Interviewer: The target is ribosome-binding factor A from an unclassified Marinomonas: MKHSKVTQKLNQKVIAAVDAVEAQLFTAVGADSIEDKKKGFLGIVYDVNFSNFPASLDVRCYFEDDTALASMKEQESLFQKKLHQQLFKRAIILKDARNNLHFYVQEPDAMHDLEGQ

The starting binder is an antibody Fv: VH: DVQLQESGPSLVKPSQTLSLTCSVTGDSITSGQWSWIRKFPGNRLEYMGYVNFIGSTYYNPSLKSRISITRDTSKNQYYLDLNSVTTEDTATYYCANKIPEYWGQGTLVTVSA VL: DIVLTQSPATLSVTPGNSVSLSCRASQSIDDNLHWYQQKSHESPRLLIKFATTLDSGIPSRFSGSGSGTDFTLSINSVETEDFGMYFCQQLDNSPWTFGGGTKLEIK

Backbone model:
Amino acid sequence: MKHSKVTQKLNQKVIAAVDAVEAQLFTAVGADSIEDKKKGFLGIVYDVNFSNFPASLDVRCYFEDDTALASMKEQESLFQKKLHQQLFKRAIILKDARNNLHFYVQEPDAMHDLEGQ
Amino acid sequence: DVQLQESGPSLVKPSQTLSLTCSVTGDSITSGQWSWIRKFPGNRLEYMGYVNFIGSTYYNPSLKSRISITRDTSKNQYYLDLNSVTTEDTATYYCANKIPEYWGQGTLVTVSA
Amino acid sequence: DIVLTQSPATLSVTPGNSVSLSCRASQSIDDNLHWYQQKSHESPRLLIKFATTLDSGIPSRFSGSGSGTDFTLSINSVETEDFGMYFCQQLDNSPWTFGGGTKLEIK
């Protein structure tokens, strides 16, 4: 059940970890740009089922298009490691972060559906 | 050249709802995170919360139940509602992106009878 | 909540001299710290990301160092436009908190 006080506190730790990784990713995209803008990276969405935690944690990093994703694809493993580190400092241990964080391209119709959440 | 501009009333009475608008130009609020931050007299800054690219929100626990951040993607605007204000909510309110690179100019909101 | 303690509260300096501003976190925040400048009647301006990364367009006389709990913003050869408030912010744990600020003023 997602509404227990214990589950709420775990979710806040997940939020903090995901927010830290997201900020690092925004900085990495900006650092590779000639302009001082965050190009191509849109943000992170996560899902989790606390009855299968932390294995069920699904952290999805969305990029604007295939070009943006391709420019960052080689860093996917780095950000999987960053997620592991951020969760570890909060006493949440992933068995294999490669199962928990992936880079995706946002599709126009899919983004509209996500906004309705 | 992202720009953010706050608008709304400068005076609010205690127990009322403080409502502000942030107008964003040069970027779409369907990318990244869009936040509200306030600066109290005496230079104390408080991160209030954000709304992200899919419309999900985060709120500072100190403000939960009282704060609401919403958006209108067709207007490229997002909003702050802070309920049941007291004189302790008197502050300069800034809109900004989540890891504030770009800040609005700020708007002073005074809460007094 | 993570408390950030900035020191000194006020720092008086003659232009041309170099200064260092301190930010200390109540627990380790790794490199998850930003530095901001706020001049009178202006909004805050991001200077340093993640303790050491200079934001685009910021003069190279600004630099950041530190990790864990002790962080430093350094300004080599302070210029007259550098006077104002400086804030640190941690992004390691929600809520993201700010330091109380250091006022840099002309000596």

Where do they meet?

Designer: I'll mark antibody residues HC or LC, for heavy or light chain, numbered sequentially along each. Unmarked residues are the target's. A helix carrying Asp19, Glu22 and Ala23 faces both chains. HC Phe53 and HC Ile54 cover a hydrophobic patch around the Leu42 to Val45 strand, while LC Asp30 and LC Asp92 meet the basic pair Lys89 and Arg90. Every structure and binding effect here is computed, not measured.

Interviewer: The first round is HC Tyr58Val + HC Ile99Gln. Is that a stronger binder than the start?

Designer: Yes, it's predicted to be stronger, and both swaps stay. HC Val58 rests against Ile15, which the tyrosine never steadily reached, while HC Gln99 gives up the isoleucine's contact with Ala23. The new hydrophobic pairing may help, but the pose also shifts, so I can't assign credit.

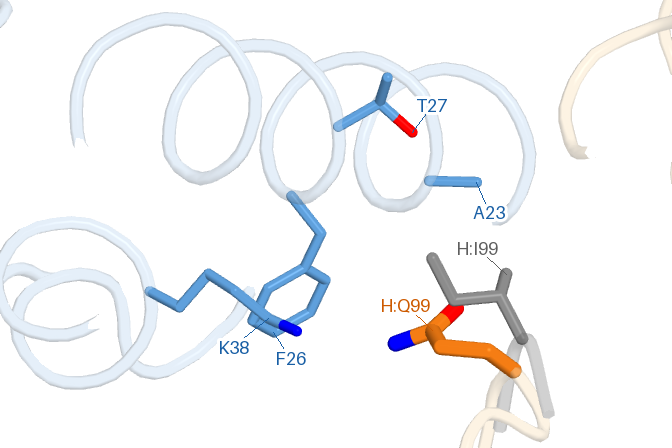
HC Ile99Gln near Ala23, Phe26 and Thr27, with the old side chain gray, the new one orange and target residues blue. Here and below, any dashes link polar atoms that lie close in one sampled model; the text counts only contacts that most of the models share.

Interviewer: Will HC Val58Tyr + LC Asp92Gly + LC Ser94Ala let it engage more strongly?

Designer: No, less strongly in the model. Restoring the tyrosine loses Ile15, and LC Ala94 makes no lasting contact. LC Gly92 forfeits a salt bridge to Lys89 and a backbone hydrogen bond to Arg90, plausibly a real cost.

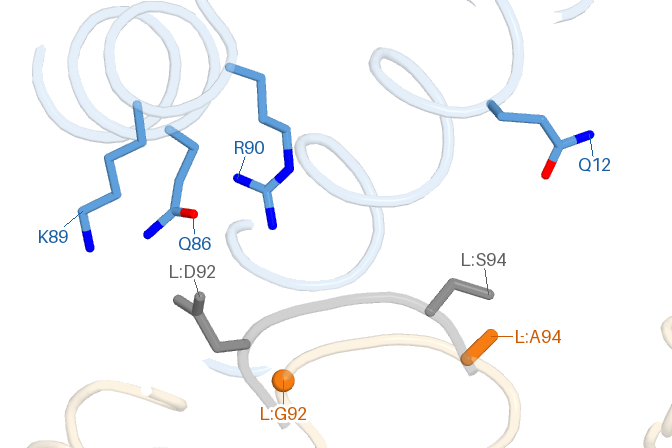
LC Asp92Gly + LC Ser94Ala beside Gln12, Lys89 and Arg90.

Interviewer: If HC Glu101Arg + LC Asp30Ile were built, would it beat the best design so far?

Designer: Probably not; it's predicted to fall short. HC position 101 has no stable contact either way. LC Ile30 still touches Lys89 but cannot pair with its charge as the aspartate did, and HC Val58 slips off Ile15.

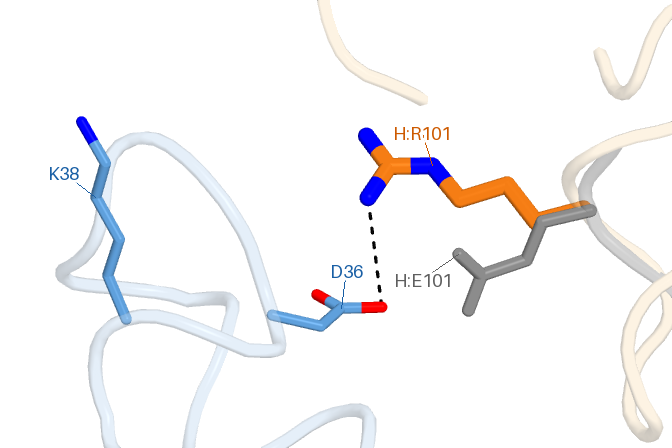
HC Glu101Arg near Asp36 and Lys38.

Interviewer: Does HC Tyr50Phe + HC Phe53Gly bind more tightly?

Designer: No, predicted binding is far weaker, and the complex has no trustworthy arrangement. HC Tyr50 loses the hydroxyl that bonded to Asp19. Glycine removes the HC Phe53 ring that covered Leu42 through Val45, Tyr62 and Met111, presumably leaving that patch unfilled.

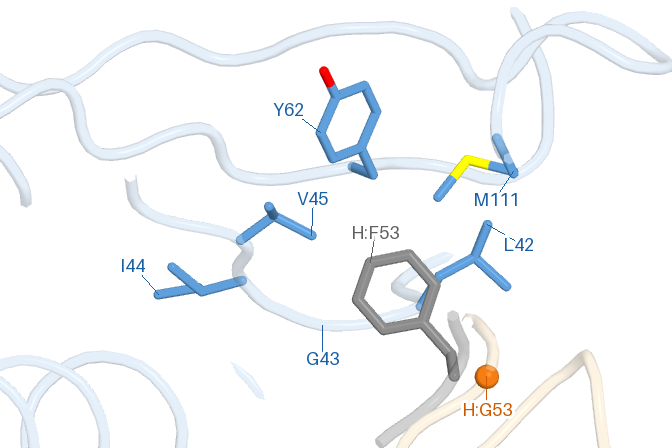
HC Phe53Gly laid onto the earlier design's pose, with Leu42 to Val45, Tyr62 and Met111.

Interviewer: Is HC Phe53Trp + LC Asn93Tyr a stronger binder?

Designer: No, it's expected to be much weaker. The model can't place it reliably, so I can only infer why. Tryptophan may be too bulky for the patch, and the other swap removes the asparagine that hydrogen-bonded to Arg90.

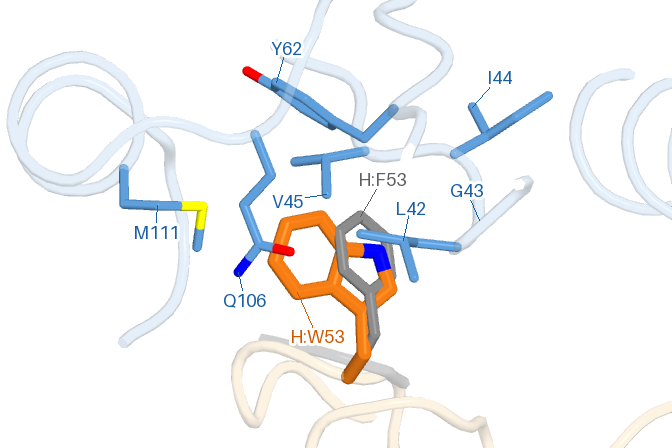
HC Phe53Trp with Leu42 to Val45, Tyr62 and Met111.

Interviewer: Will HC Ile54Asn + LC Phe50Tyr + LC Asp92Asn strengthen engagement?

Designer: No, the computed binding drops sharply. HC Asn54 leaves the hydrophobic Val45 and Met111 for His112, and LC Tyr50 only grazes Ala23, where the phenylalanine sat snugly. LC Asn92 hydrogen-bonds to Arg90 but lacks the charge to pair with Lys89. Contacts gained elsewhere apparently don't compensate.

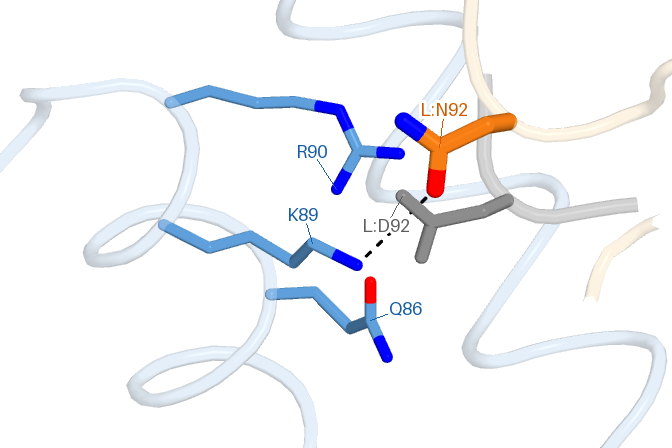
LC Asp92Asn beside Gln86, Lys89 and Arg90.

Interviewer: Would HC Ile54Met + LC Asn93Lys beat the best design so far?

Designer: Probably not; the prediction falls far short, with no dependable pose. Flexible methionine may fit Val45 and Met111 less well than branched isoleucine. The lysine also puts a positive charge where LC Asn93 bonded to Arg90. Either could be responsible.

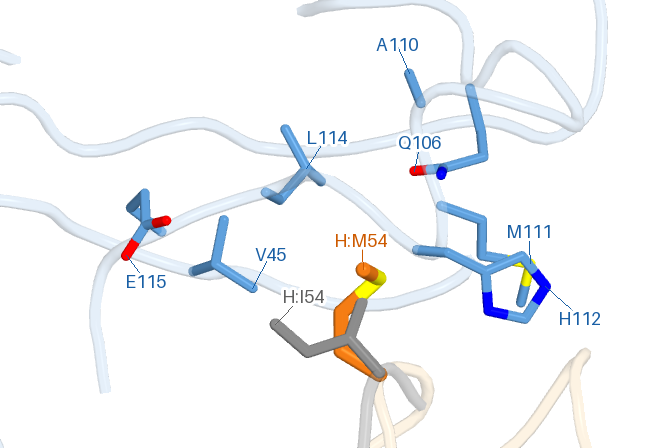
HC Ile54Met with Val45, Met111, His112 and Leu114.

Interviewer: Does HC Ser31Ile + HC Gln99Met tighten binding?

Designer: No, modelled binding is much weaker. HC Ile31 reaches Leu42 and HC Met99 brushes Thr27, where neither predecessor had a steady partner. The pose moves, but these contacts don't explain the loss.

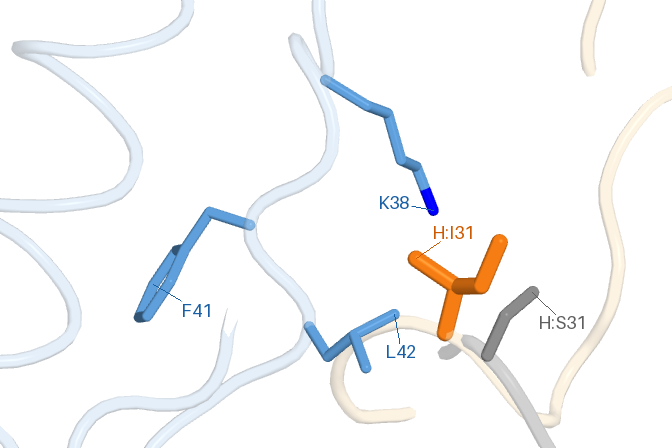
HC Ser31Ile near Lys38, Phe41 and Leu42.

Interviewer: Is HC Glu101Tyr + LC Asp92Ser + LC Asn93Asp stronger?

Designer: No, it's predicted to be weaker. HC Tyr101 finds the target's Asp32, and LC Asp93 turns a hydrogen bond with Arg90 into a salt bridge. But LC Ser92 drops the bridge to Lys89, and HC Val58 loses Ile15. Moving the acid along by one residue seems a poor substitute.

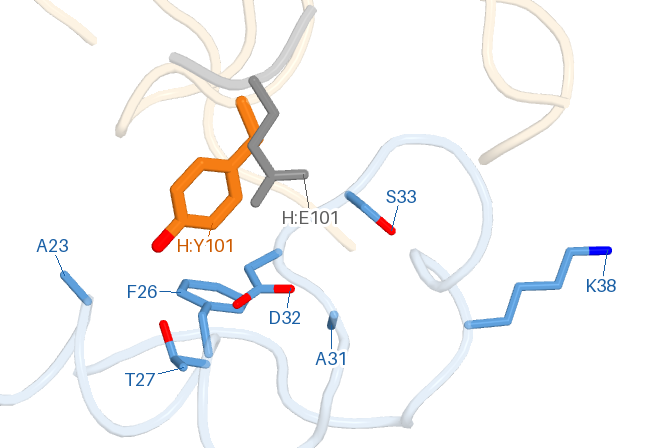
HC Glu101Tyr near the target's Phe26, Asp32 and Lys38.

Interviewer: Will HC Asp27Glu + HC Asn52Arg engage more strongly?

Designer: No, less strongly by prediction. HC Arg52 hydrogen-bonds to the backbone of Ile44, which the asparagine only skimmed. However, HC Glu27 loses the aspartate's salt bridge to Lys39. The charge is the same, so reach or the shifted pose may matter.

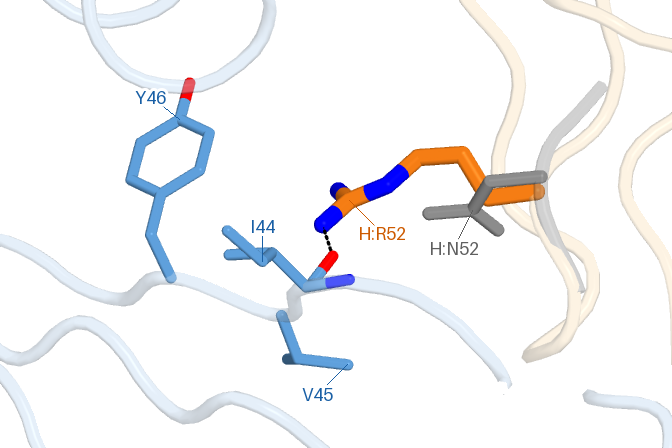
HC Asn52Arg beside Ile44, Val45 and Tyr46.

Interviewer: If we built HC Phe53Leu + LC Ser94Leu, would it come out ahead?

Designer: Most likely, yes, says the model, and this becomes the best design so far. HC Leu53 lets go of Ile44 and Met111 but keeps Leu42, Gly43, Val45 and Tyr62, so the patch doesn't seem to need a ring. LC Leu94 lies against Ile15, whereas the serine merely grazed Gln12 and Ala16. As the pose adjusts, HC Gln99 meets Phe26 and LC Phe50 regains Gln24.

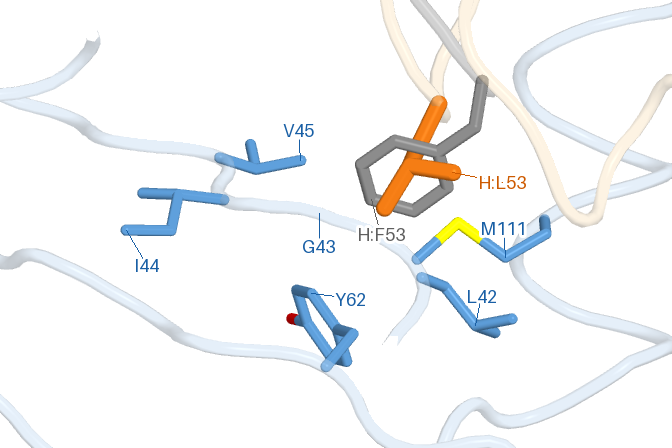
HC Phe53Leu with Leu42 to Val45, Tyr62 and Met111.

Interviewer: Does HC Leu53Thr + HC Tyr102Thr bind more tightly than that?

Designer: No, expected binding is far weaker, and the pose becomes uncertain. Threonine is probably too short and polar to replace leucine on the patch. HC Tyr102 had no regular target contact, though it might support its own loop.

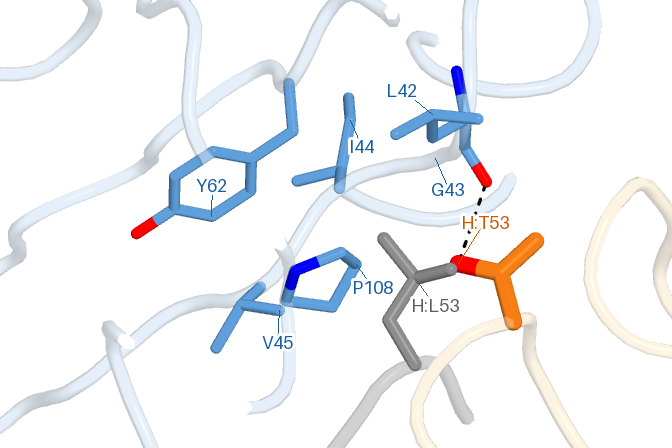
HC Leu53Thr with Leu42 to Val45 and Tyr62.

Interviewer: Is HC Tyr50Asn + LC Asp92Glu a stronger binder?

Designer: No, it's predicted to be equivalent, so neither swap is kept. LC Glu92 preserves the salt bridges that the aspartate now makes with Lys89 and Arg90, plus the backbone bond. HC Asn50 loses the hydrogen bond to Asp19, which suggests that bond is dispensable, unless the glutamate offsets it.

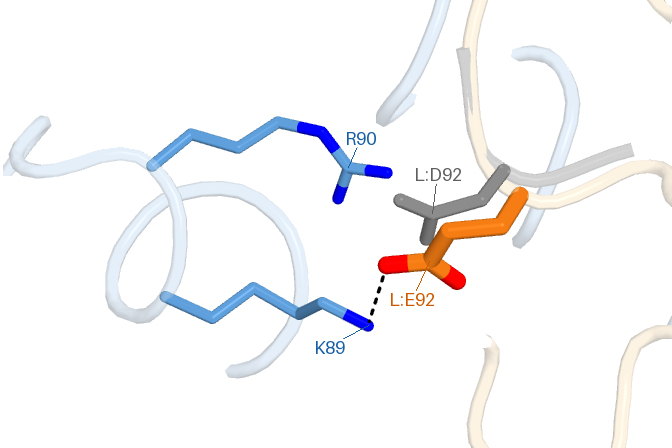
LC Asp92Glu beside Lys89 and Arg90.

Interviewer: Will LC Ser56Phe + LC Asp92Gln improve engagement?

Designer: No, it weakens in the model. LC Phe56 adds only a glancing touch on the target's Asp32. LC Gln92 keeps the backbone bond to Arg90 but loses both salt bridges. Glutamine is shaped much like glutamate, which held them, so the missing charge is the likely cause.

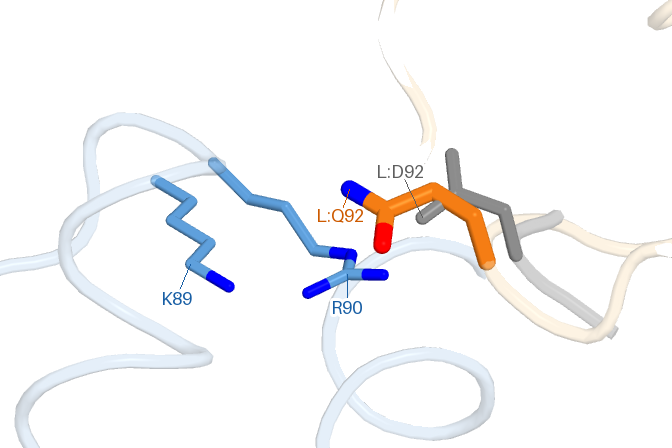
LC Asp92Gln beside Lys89 and Arg90.

Interviewer: Would HC Val58Glu + HC Pro100Leu + LC Asn93Trp beat the best design so far?

Designer: Most likely, yes; predicted binding improves, and all three stay. LC Trp93 spreads across Gln12, Lys13 and Ala16, where the asparagine by now only brushed Ala16 and Arg90. HC Glu58 still touches Ile15, and HC position 100 has no steady contact before or after. The broad ring on the helix is an appealing explanation, but it isn't tested alone.

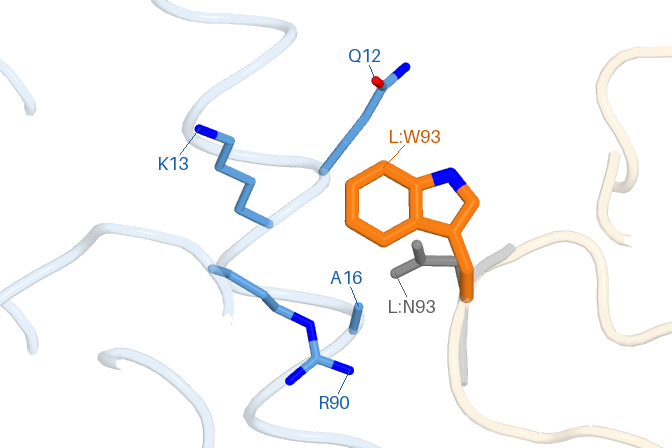
LC Asn93Trp with Gln12, Lys13, Ala16 and Arg90.

Interviewer: Which design is best overall?

Designer: That one, with a confidently modelled interface and far stronger predicted binding than the start. It carries HC Phe53Leu + HC Tyr58Glu + HC Ile99Gln + HC Pro100Leu + LC Asn93Trp + LC Ser94Leu.

Its sequence is: VH: DVQLQESGPSLVKPSQTLSLTCSVTGDSITSGQWSWIRKFPGNRLEYMGYVNLIGSTEYNPSLKSRISITRDTSKNQYYLDLNSVTTEDTATYYCANKQLEYWGQGTLVTVSA VL: DIVLTQSPATLSVTPGNSVSLSCRASQSIDDNLHWYQQKSHESPRLLIKFATTLDSGIPSRFSGSGSGTDFTLSINSVETEDFGMYFCQQLDWLPWTFGGGTKLEIK

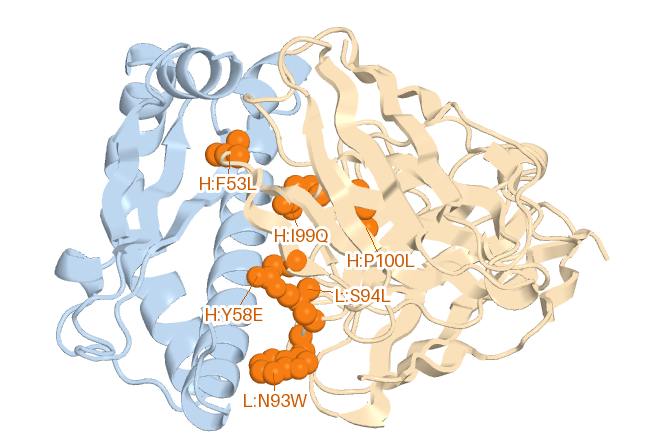
The final complex, target pale blue and binder pale orange, with side chains that differ from the start as orange spheres.

Interviewer: So what does this target want from a binder?

Designer: The swaps came in groups, so these are inferences. On the hydrophobic patch, the predictions favor leucine or phenylalanine at HC 53 and isoleucine at HC 54. Facing Lys89 and Arg90, they favor acids: aspartate at LC 30, and aspartate or glutamate at LC 92. Along the helix, they favor tryptophan at LC 93, with leucine at LC 94 and valine or glutamate at HC 58 reaching Ile15. The best model also retains HC Lys98 paired with Asp19 and Glu22, HC Glu101 with Lys38, and LC Phe50 against Ala23, Gln24 and Thr27.

They argue against tiny, polar or oversized side chains at HC 53, against asparagine or methionine at HC 54, and against neutralizing LC 92. Be wary of trading a salt bridge for a new contact elsewhere, since those variants repeatedly lose predicted binding.